User: A lone cysteine sits among glutamates and aspartates at a site on the ferredoxin/adrenodoxin of Anaeramoeba flamelloides. What makes a nanobody better against this target?

The target sequence is: MLSIVSSNLKKSKLSGLNIPKRFLEVFVHDKEGNKHAIEFEEGDTLFEAVENAGHSFIPGSCNGGIACGECVVFVPEGQMENVSELEEDEKDCMEATGTTHPSARLACGLILDEDSEGIEFKLK

The starting nanobody is: QVQLVESGGGLVQAGGSLRLSCAASGNIRSYYIVGWYRQTPGSQRELVATIILRRSRPAGNTNYVDSVKGRFTISGDNAKNTVYLQMSSLKPEDTAVYYCNLPQYGIGGSGAEEYWGQGTQVTVSS

The predicted pose of the binder on its target:
């Protein structure tokens, strides 16, 4: 069974460069425990990557604006150094909405790159 | 809220070298993509090279348009929030105003509000 269809239209942040597309992916375990393989481009947020893959299982009433605090995922132990640093706006949003778990991140503030490949996030 | 200032342009003979600088200031995130662009009168800006900057990790992937591969090198100094474009083996067709920008900054890659500075002129004489 195919996990994710890579034919979804994505806005490429590097359009105009003659670069072969690299096959990078992460995994997200949704609330029901289903594991989704999510292709991404370097620089995508996790929220964007899941939307680009055609899914809507990550909640976010602010549509990725780092405001609602709903898109909480957990980073596996030992992988925090392989994701983007926690910025002040994301930290403030989590504090304001009651998220205190040390491995928690907002998917809309978590930026993916080659160091993130293969990470298995878990949706709260 | 981010300002980008380009410098280092000038007049150079074909085959020569120049190093451009892009100094970033303001509310800069710990992860961002910087692009060098160039534009000639009457044309759209074209992306020339990109680099990924990460405050607590070494700089990430670099990418180049085919016409400059092997001649141009993009690099970054995370401590100074500065990106460089080392240009070698310059050709008259490299003549343009060079700009830097942040194609990945913010939601949808436009968090800098599509800000474009004055740029820096590079003129390559034959």
């Amino acid at each position: 069974m195919l996990s994710i269809v890579s034919s979804n239209l994505k806005k490429s942040k590097l359009s105009g460069l003659n670069i072969p597309k690299r096959f990078l992916e992460v995994f997200v375990h949704d609330k029901e425990g289903n594991k989704h393989a999510i292709e991404f481009e370097e620089g995508d947020t996790l929220f964007e990557a899941v939307e680009n893959a055609g899914h809507s299982f990550i909640p976010g009433s602010c549509n990725g604006g780092i405001a609602c605090g709903e898109c909480v995922v957990f980073v596996p132990e030992g992988q925090m150094e392989n994701v983007s640093e926690l910025e002040e706006d994301e930290k403030d949003c989590m504090e304001a909405t009651g998220t205190t778990h040390p491995s928690a991140r907002l998917a809309c503030g978590l930026i993916l790159d080659e160091d993130s490949e293969g990470i298995e996030f878990k949706l709260k | 809220q981010v300002q980008l200032v380009e410098s280092g342009g000038g007049l150079v003979q074909a085959g020569g070298s120049l190093r451009l600088s892009c100094a970033a200031s303001g509310n800069i995130r710990s992860y961002y993509i910087v692009g060098w662009y160039r534009q000639t009168p009457g044309s759209q800006r074209e992306l020339v090279a990109t680099i990924i900057l990460r405050r607590s990790r070494p700089a990430g992937n670099t990418n180049y348009v085919d016409s400059v591969k092997g001649r141009f090198t993009i690099s970054g100094d995370n401590a100074k929030n500065t990106v460089y474009l080392q240009m070698s083996s310059l050709k008259p067709e490299d003549t343009a105003v060079y700009y830097c920008n942040l194609p990945q900054y913010g939601i949808g890659g436009s968090g800098a509000e599509e800000y474009w500075g004055q740029g820096t002129q590079v003129t390559v004489s034959s």

Model: All structures and binding effects here are predictions from computer models, not measurements. Numbering runs sequentially along each chain, without an antibody scheme. Each mutant is compared with the parent sequence, the best design so far. Initially that is the starting nanobody, which has no reliable modelled pose.

User: How does p.Ile52Thr/p.Tyr105Phe/p.Gly106Ala/p.Ala112Glu fare against the target?

Model: It is predicted to fare worse. CDR2 becomes more polar, while CDR3 loses a hydroxyl and a flexible glycine and gains a negative charge. Neither design docks convincingly, so contacts cannot explain the difference.

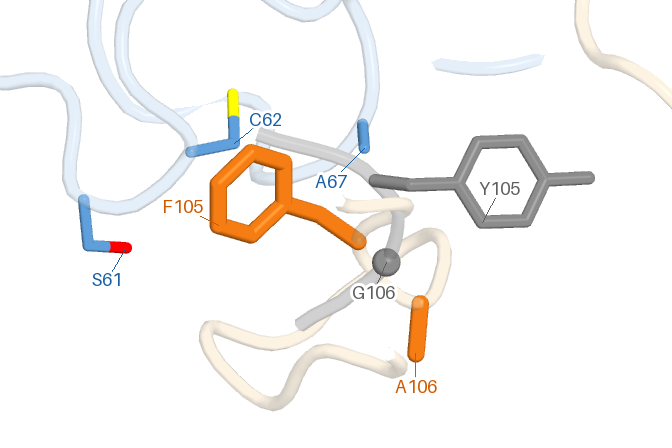
Binder substitutions p.Tyr105Phe/p.Gly106Ala appear near target Ser61, Cys62 and Ala67, with the parent overlaid on the mutant's pose, old side chains gray, new ones orange and target residues blue. These views use one predicted model apiece and draw its polar contacts as dashes; a bond that most other predictions lack is treated as absent in the text.

User: How would p.Tyr31Trp change engagement with the target?

Model: It weakens predicted engagement. This CDR1 position gets a larger aromatic ring, but with no dependable pose before or after, the cause is unclear.

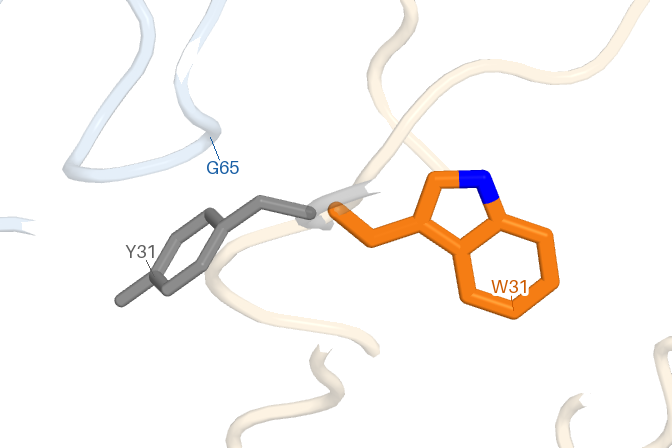
Binder p.Tyr31Trp appears near target Gly65, with the parent overlaid on the mutant's pose.

User: Is the nanobody a better or worse binder after p.Arg29Lys/p.Tyr31Phe/p.Arg54Gln/p.Ser56Asn?

Model: It is predicted to bind worse. The CDR1 substitutions are conservative, while CDR2 takes two amides and loses a positive charge. Placement remains too uncertain to suggest a reason, and the starting sequence stays.

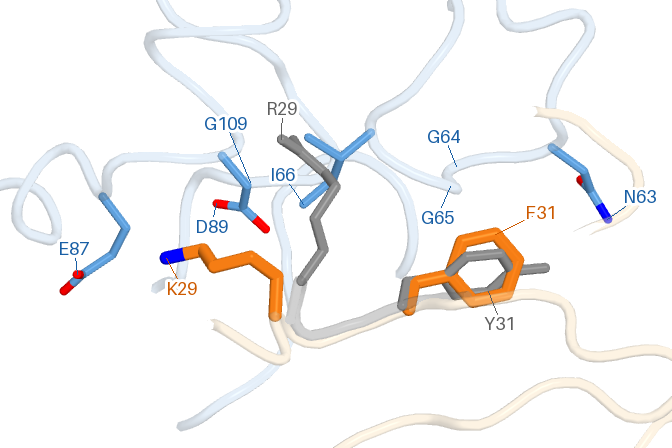
Binder p.Arg29Lys/p.Tyr31Phe appears near target Asn63, Ile66, Glu87 and Asp89, with the parent overlaid on the mutant's pose.

User: What would you expect p.Pro103Glu/p.Tyr105Lys/p.Ser110Arg to do to binding strength?

Model: I would expect it to strengthen binding greatly, and a credible pose now emerges. In CDR3, Lys105 forms a salt bridge with target Glu48 and a hydrogen bond to the backbone of target Ser7. Both it and binder Glu103 rest against target Leu9, while binder Arg110 hydrogen-bonds to the backbone of target Asn63.

Long, positive side chains plausibly suit this acidic surface, though no single substitution can take the credit. All three enter the parent sequence.

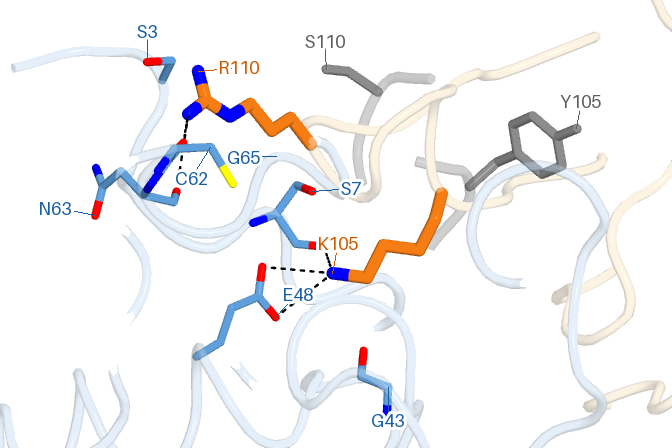
Binder p.Tyr105Lys/p.Ser110Arg is shown with target Ser7, Gly43, Glu48 and Asn63.

User: How does p.Arg29Lys/p.Arg57Met/p.Gly108Leu fare compared with that parent?

Model: It fares far worse in the predictions, with no trustworthy pose. In the parent, CDR1 Arg29 pairs with target Glu87 and Asp89, CDR2 Arg57 pairs with target Asp113 and Asp115, and the backbone of CDR3 Gly108 hydrogen-bonds to target Asp89. Methionine cannot form salt bridges, and leucine may crowd the loop, but their effects cannot be separated from the lysine's.

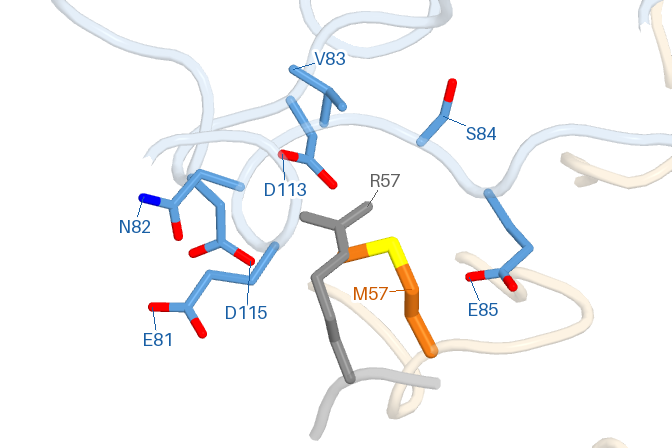
Binder p.Arg57Met is shown with target Val83, Glu85, Asp113 and Asp115.

User: How would p.Ser30Thr/p.Ser56Gln/p.Gly111Lys change engagement?

Model: It weakens modelled engagement. In CDR1, Thr30 keeps serine's hydrogen bonds to target Glu87 and adds one to the backbone of target Glu85. In CDR2, Gln56 still touches that Glu85 but loses serine's hydrogen bonds to it, perhaps because it is too long. CDR3 Lys111 finds no lasting partner. The pose also shifts, separating binder Arg29 from target Asp89, so the cost may be spread around.

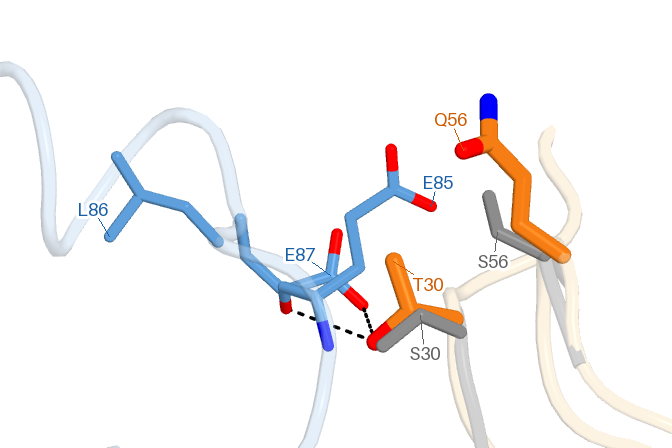
Binder p.Ser30Thr/p.Ser56Gln is shown with target Glu85, Leu86 and Glu87.

User: Does p.Arg29Asn/p.Ser56Arg/p.Ile107Asp make a better or worse binder?

Model: It is predicted to bind far worse, and can no longer be placed reliably. Binder Arg29 loses the charge that pairs with target Glu87 and Asp89, and a bulky arginine replaces the serine bonded to target Glu85. CDR3 Ile107, which only grazes target Asp89, becomes an acid that could repel it. Any of these may contribute.

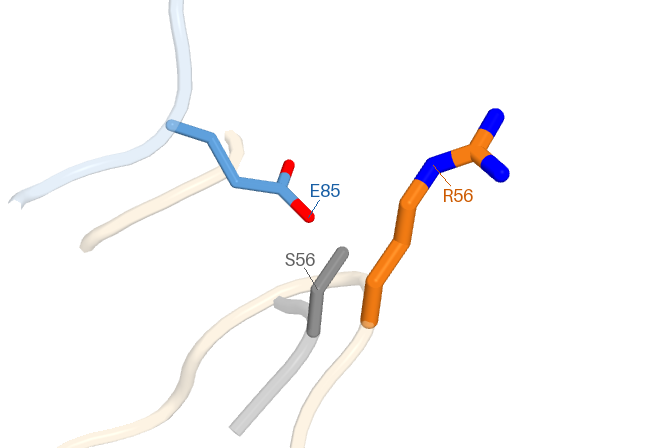
Binder p.Ser56Arg is shown with target Glu85.

User: What do you expect p.Arg57Gly/p.Asn101Ile/p.Arg110Tyr to do to binding, if anything?

Model: I expect it to weaken binding. Binder Gly57 gives up the salt bridges to target Asp113 and Asp115. In CDR3, Ile101 trades a hydrogen bond with target Lys13 for contact with target Leu14, and Tyr110 lies against target Gly65 instead of bonding to target Asn63. The pose shifts, and the new packing apparently fails to repay the lost polar contacts.

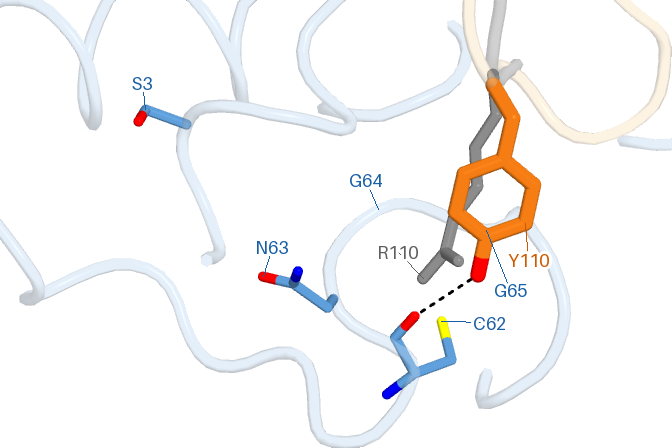
Binder p.Arg110Tyr is shown with target Cys62, Asn63, Gly64 and Gly65.

User: How does the p.Ser30Ala/p.Tyr31Trp/p.Leu53Arg/p.Gly111Glu mutant fare?

Model: It is predicted to fare better, and becomes the parent sequence. Binder Trp31 keeps tyrosine's contacts with target Gly43, Ile111 and Asp113, exchanges target Leu9 for Glu42, and adds a hydrogen bond to that Asp113. Binder Ala30 loses the side-chain hydrogen bond to target Glu87 but keeps the backbone one. Neither CDR2 Arg53 nor CDR3 Glu111 touches the target consistently. In the shifted pose, binder Lys105 meets target Gly43, and binder Arg110 pairs with target Glu87 and Asp89.

Tryptophan's broad ring and hydrogen-bond donor seem to suit this patch. Yet the same substitution alone sets the starting nanobody back, so any benefit probably depends on the surrounding sequence and pose.

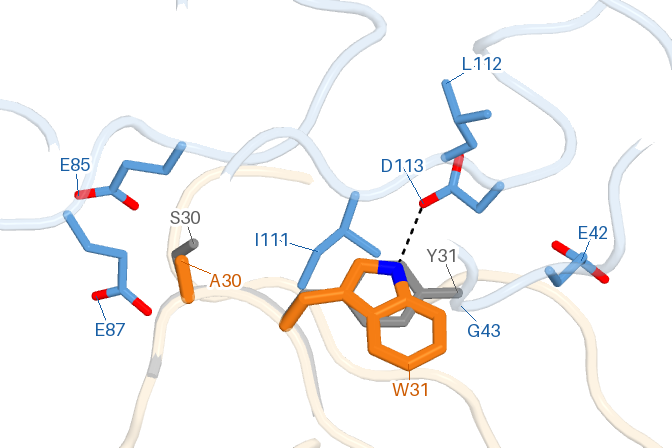
Binder p.Ser30Ala/p.Tyr31Trp is shown with target Glu42, Gly43, Glu87, Ile111 and Asp113.

User: How would p.Trp31Tyr/p.Lys105Tyr/p.Arg110Pro/p.Glu114Asp alter engagement?

Model: It sharply weakens predicted engagement, and the nanobody docks differently. Binder Tyr31 and Tyr105 now lie against target Asn63 and Cys62, respectively, while binder Pro110 and Asp114 hold no stable contact. Binder Glu114 only brushes the target in the parent, so losing the tryptophan's patch and the salt bridges of binder Lys105 and Arg110 is the likelier cause.

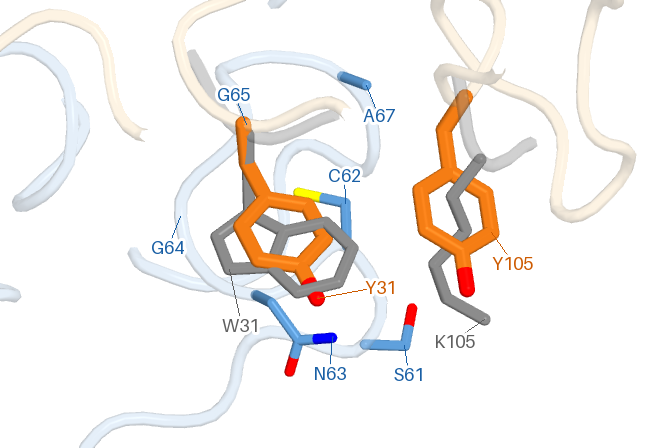
Binder p.Trp31Tyr/p.Lys105Tyr appears near target Ser61, Cys62 and Asn63, with the parent overlaid on the mutant's pose.

User: Is it a better or worse binder after p.Arg29Tyr?

Model: It is predicted to bind worse. Binder Arg29 now only skims target Glu87, as does tyrosine, so direct contacts explain little. Elsewhere, binder Arg55 loses its salt bridge to that glutamate, and binder Arg57 and Arg110 also lose contacts. A positive charge at the rim may help through longer-range attraction.

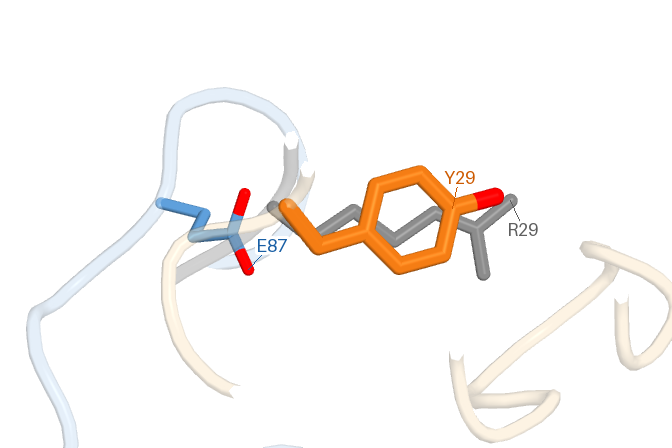
Binder p.Arg29Tyr is shown with target Glu87.

User: What effect on binding would you expect from p.Leu102Ile/p.Lys105Tyr/p.Gly108Ser?

Model: I would expect much weaker binding, as no convincing pose remains. All three lie in CDR3. Tyrosine cannot reproduce the salt bridge from binder Lys105 to target Glu48, and serine may constrain the loop where it brushes target Gly64, Gly65 and Ile66. Binder Leu102 has no regular target contact to lose. The lysine's loss is a plausible cause, though it is not isolated.

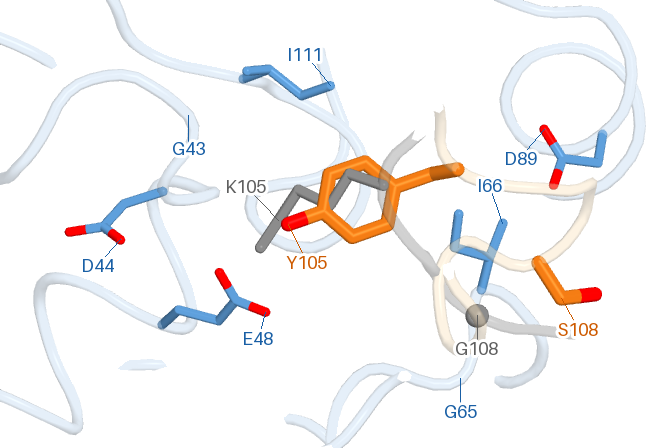
Binder p.Lys105Tyr/p.Gly108Ser appears near target Gly43, Glu48, Gly65 and Ile66, with the mutant overlaid on the parent's pose.

User: How does p.Arg54Tyr/p.Arg57Trp/p.Asn101Ser/p.Leu102Glu fare?

Model: It fares far worse in the models, which cannot settle on a pose. In the parent, CDR2 Arg54 and Arg57 both pair with target Asp113 and Asp115, and neutral aromatic rings cannot replace that attraction. Shortening binder Asn101 may also cost its hydrogen bond to target Lys13, while binder Glu102 adds negative charge against an acidic partner.

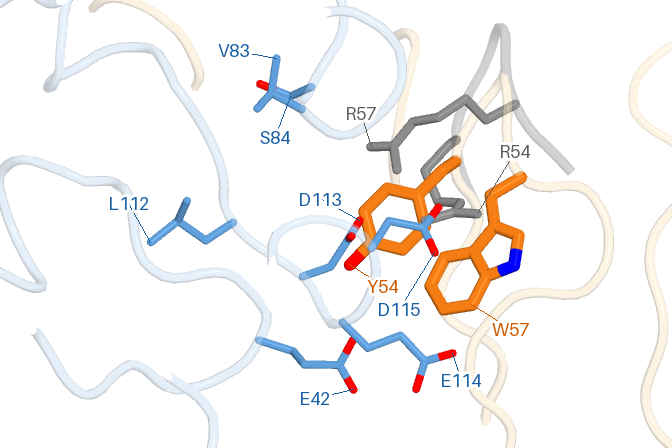
Binder p.Arg54Tyr/p.Arg57Trp appears near target Val83, Asp113 and Asp115, with the mutant overlaid on the parent's pose.

User: How would p.Ala30Gly change engagement?

Model: It strengthens predicted engagement and is carried forward. Binder Gly30 keeps the backbone hydrogen bond to target Glu87 but gives up alanine's packing against target Glu85 and Glu87. Binder Arg57 also loses its bond to target Val83, and binder Arg110 its salt bridge to target Glu87. These losses do not explain the gain; glycine may simply let the backbone fit with less strain.

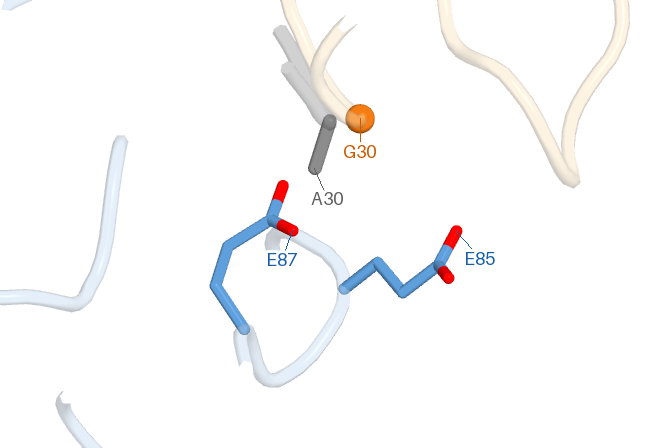
Binder p.Ala30Gly is shown with target Glu85 and Glu87.

User: Is it a better or worse binder after p.Gly30Leu?

Model: It is predicted to bind far worse. Binder Leu30 presses against target Glu85 and Glu87, but the backbone hydrogen bond disappears. The pose shifts and binder Trp31 loses its hold on target Asp113, although some of the binder's arginines gain contacts. Bulk here seems to push CDR1 out of position.

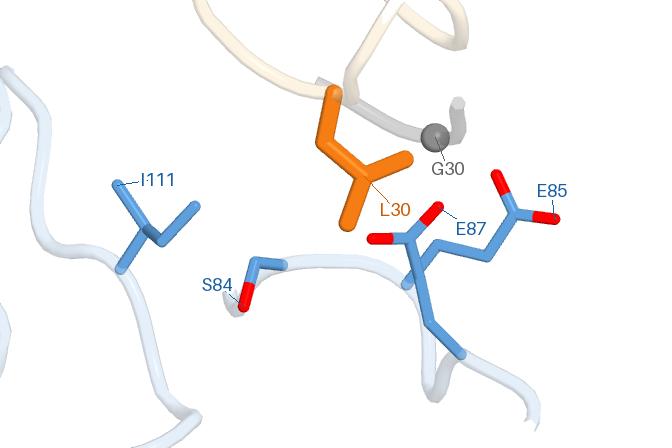
Binder p.Gly30Leu is shown with target Ser84, Glu85, Glu87 and Ile111.

User: Which design comes out best overall?

Model: The best carries p.Ser30Gly/p.Tyr31Trp/p.Leu53Arg/p.Pro103Glu/p.Tyr105Lys/p.Ser110Arg/p.Gly111Glu. It is predicted to bind far better than the start, with a confidently modelled interface.

Its sequence is: QVQLVESGGGLVQAGGSLRLSCAASGNIRGWYIVGWYRQTPGSQRELVATIIRRRSRPAGNTNYVDSVKGRFTISGDNAKNTVYLQMSSLKPEDTAVYYCNLEQKGIGGREAEEYWGQGTQVTVSS

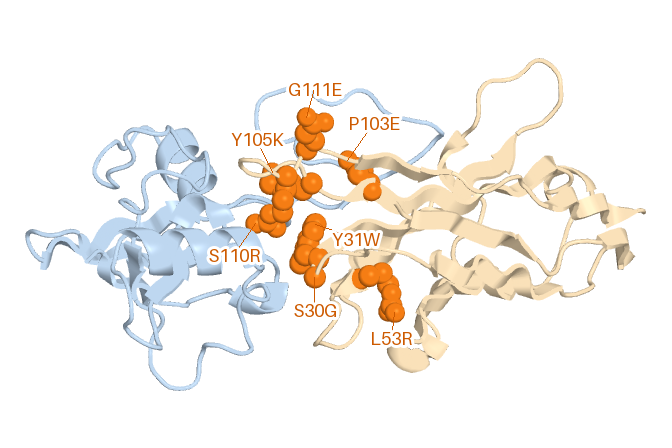
The whole complex shows the target in pale blue and the binder in pale orange, with side chains that differ from the start as orange spheres.

User: So what does this target want from a binder?

Model: The predictions favor positive side chains facing its acids. In CDR2, Arg54 and Arg57 pair with target Asp113 and Asp115, and binder Arg55 with target Glu85 and Glu87. In CDR3, Lys105 reaches target Glu48, and binder Arg110 reaches target Asp89.

In this pose they also favor binder Trp31, spanning target Glu42, Gly43, Ile111 and Asp113, beside a glycine at binder position 30 whose backbone bonds to target Glu87. Small, polar binder Ser56 bonds to target Glu85, and framework Asn61 to target Glu42 and Glu114. Nonpolar packing comes from binder Ile107 against target Thr45, Ile66 and Ile111, and binder Ile52 against target Glu42.

On the binder, the predictions argue against bulk at position 30 and tyrosine at 29. Less certainly, because those substitutions come in groups, they also disfavor enlarging Ser56 or Gly108, placing an acid at 107, and neutralizing the arginines and lysine that form the salt bridges.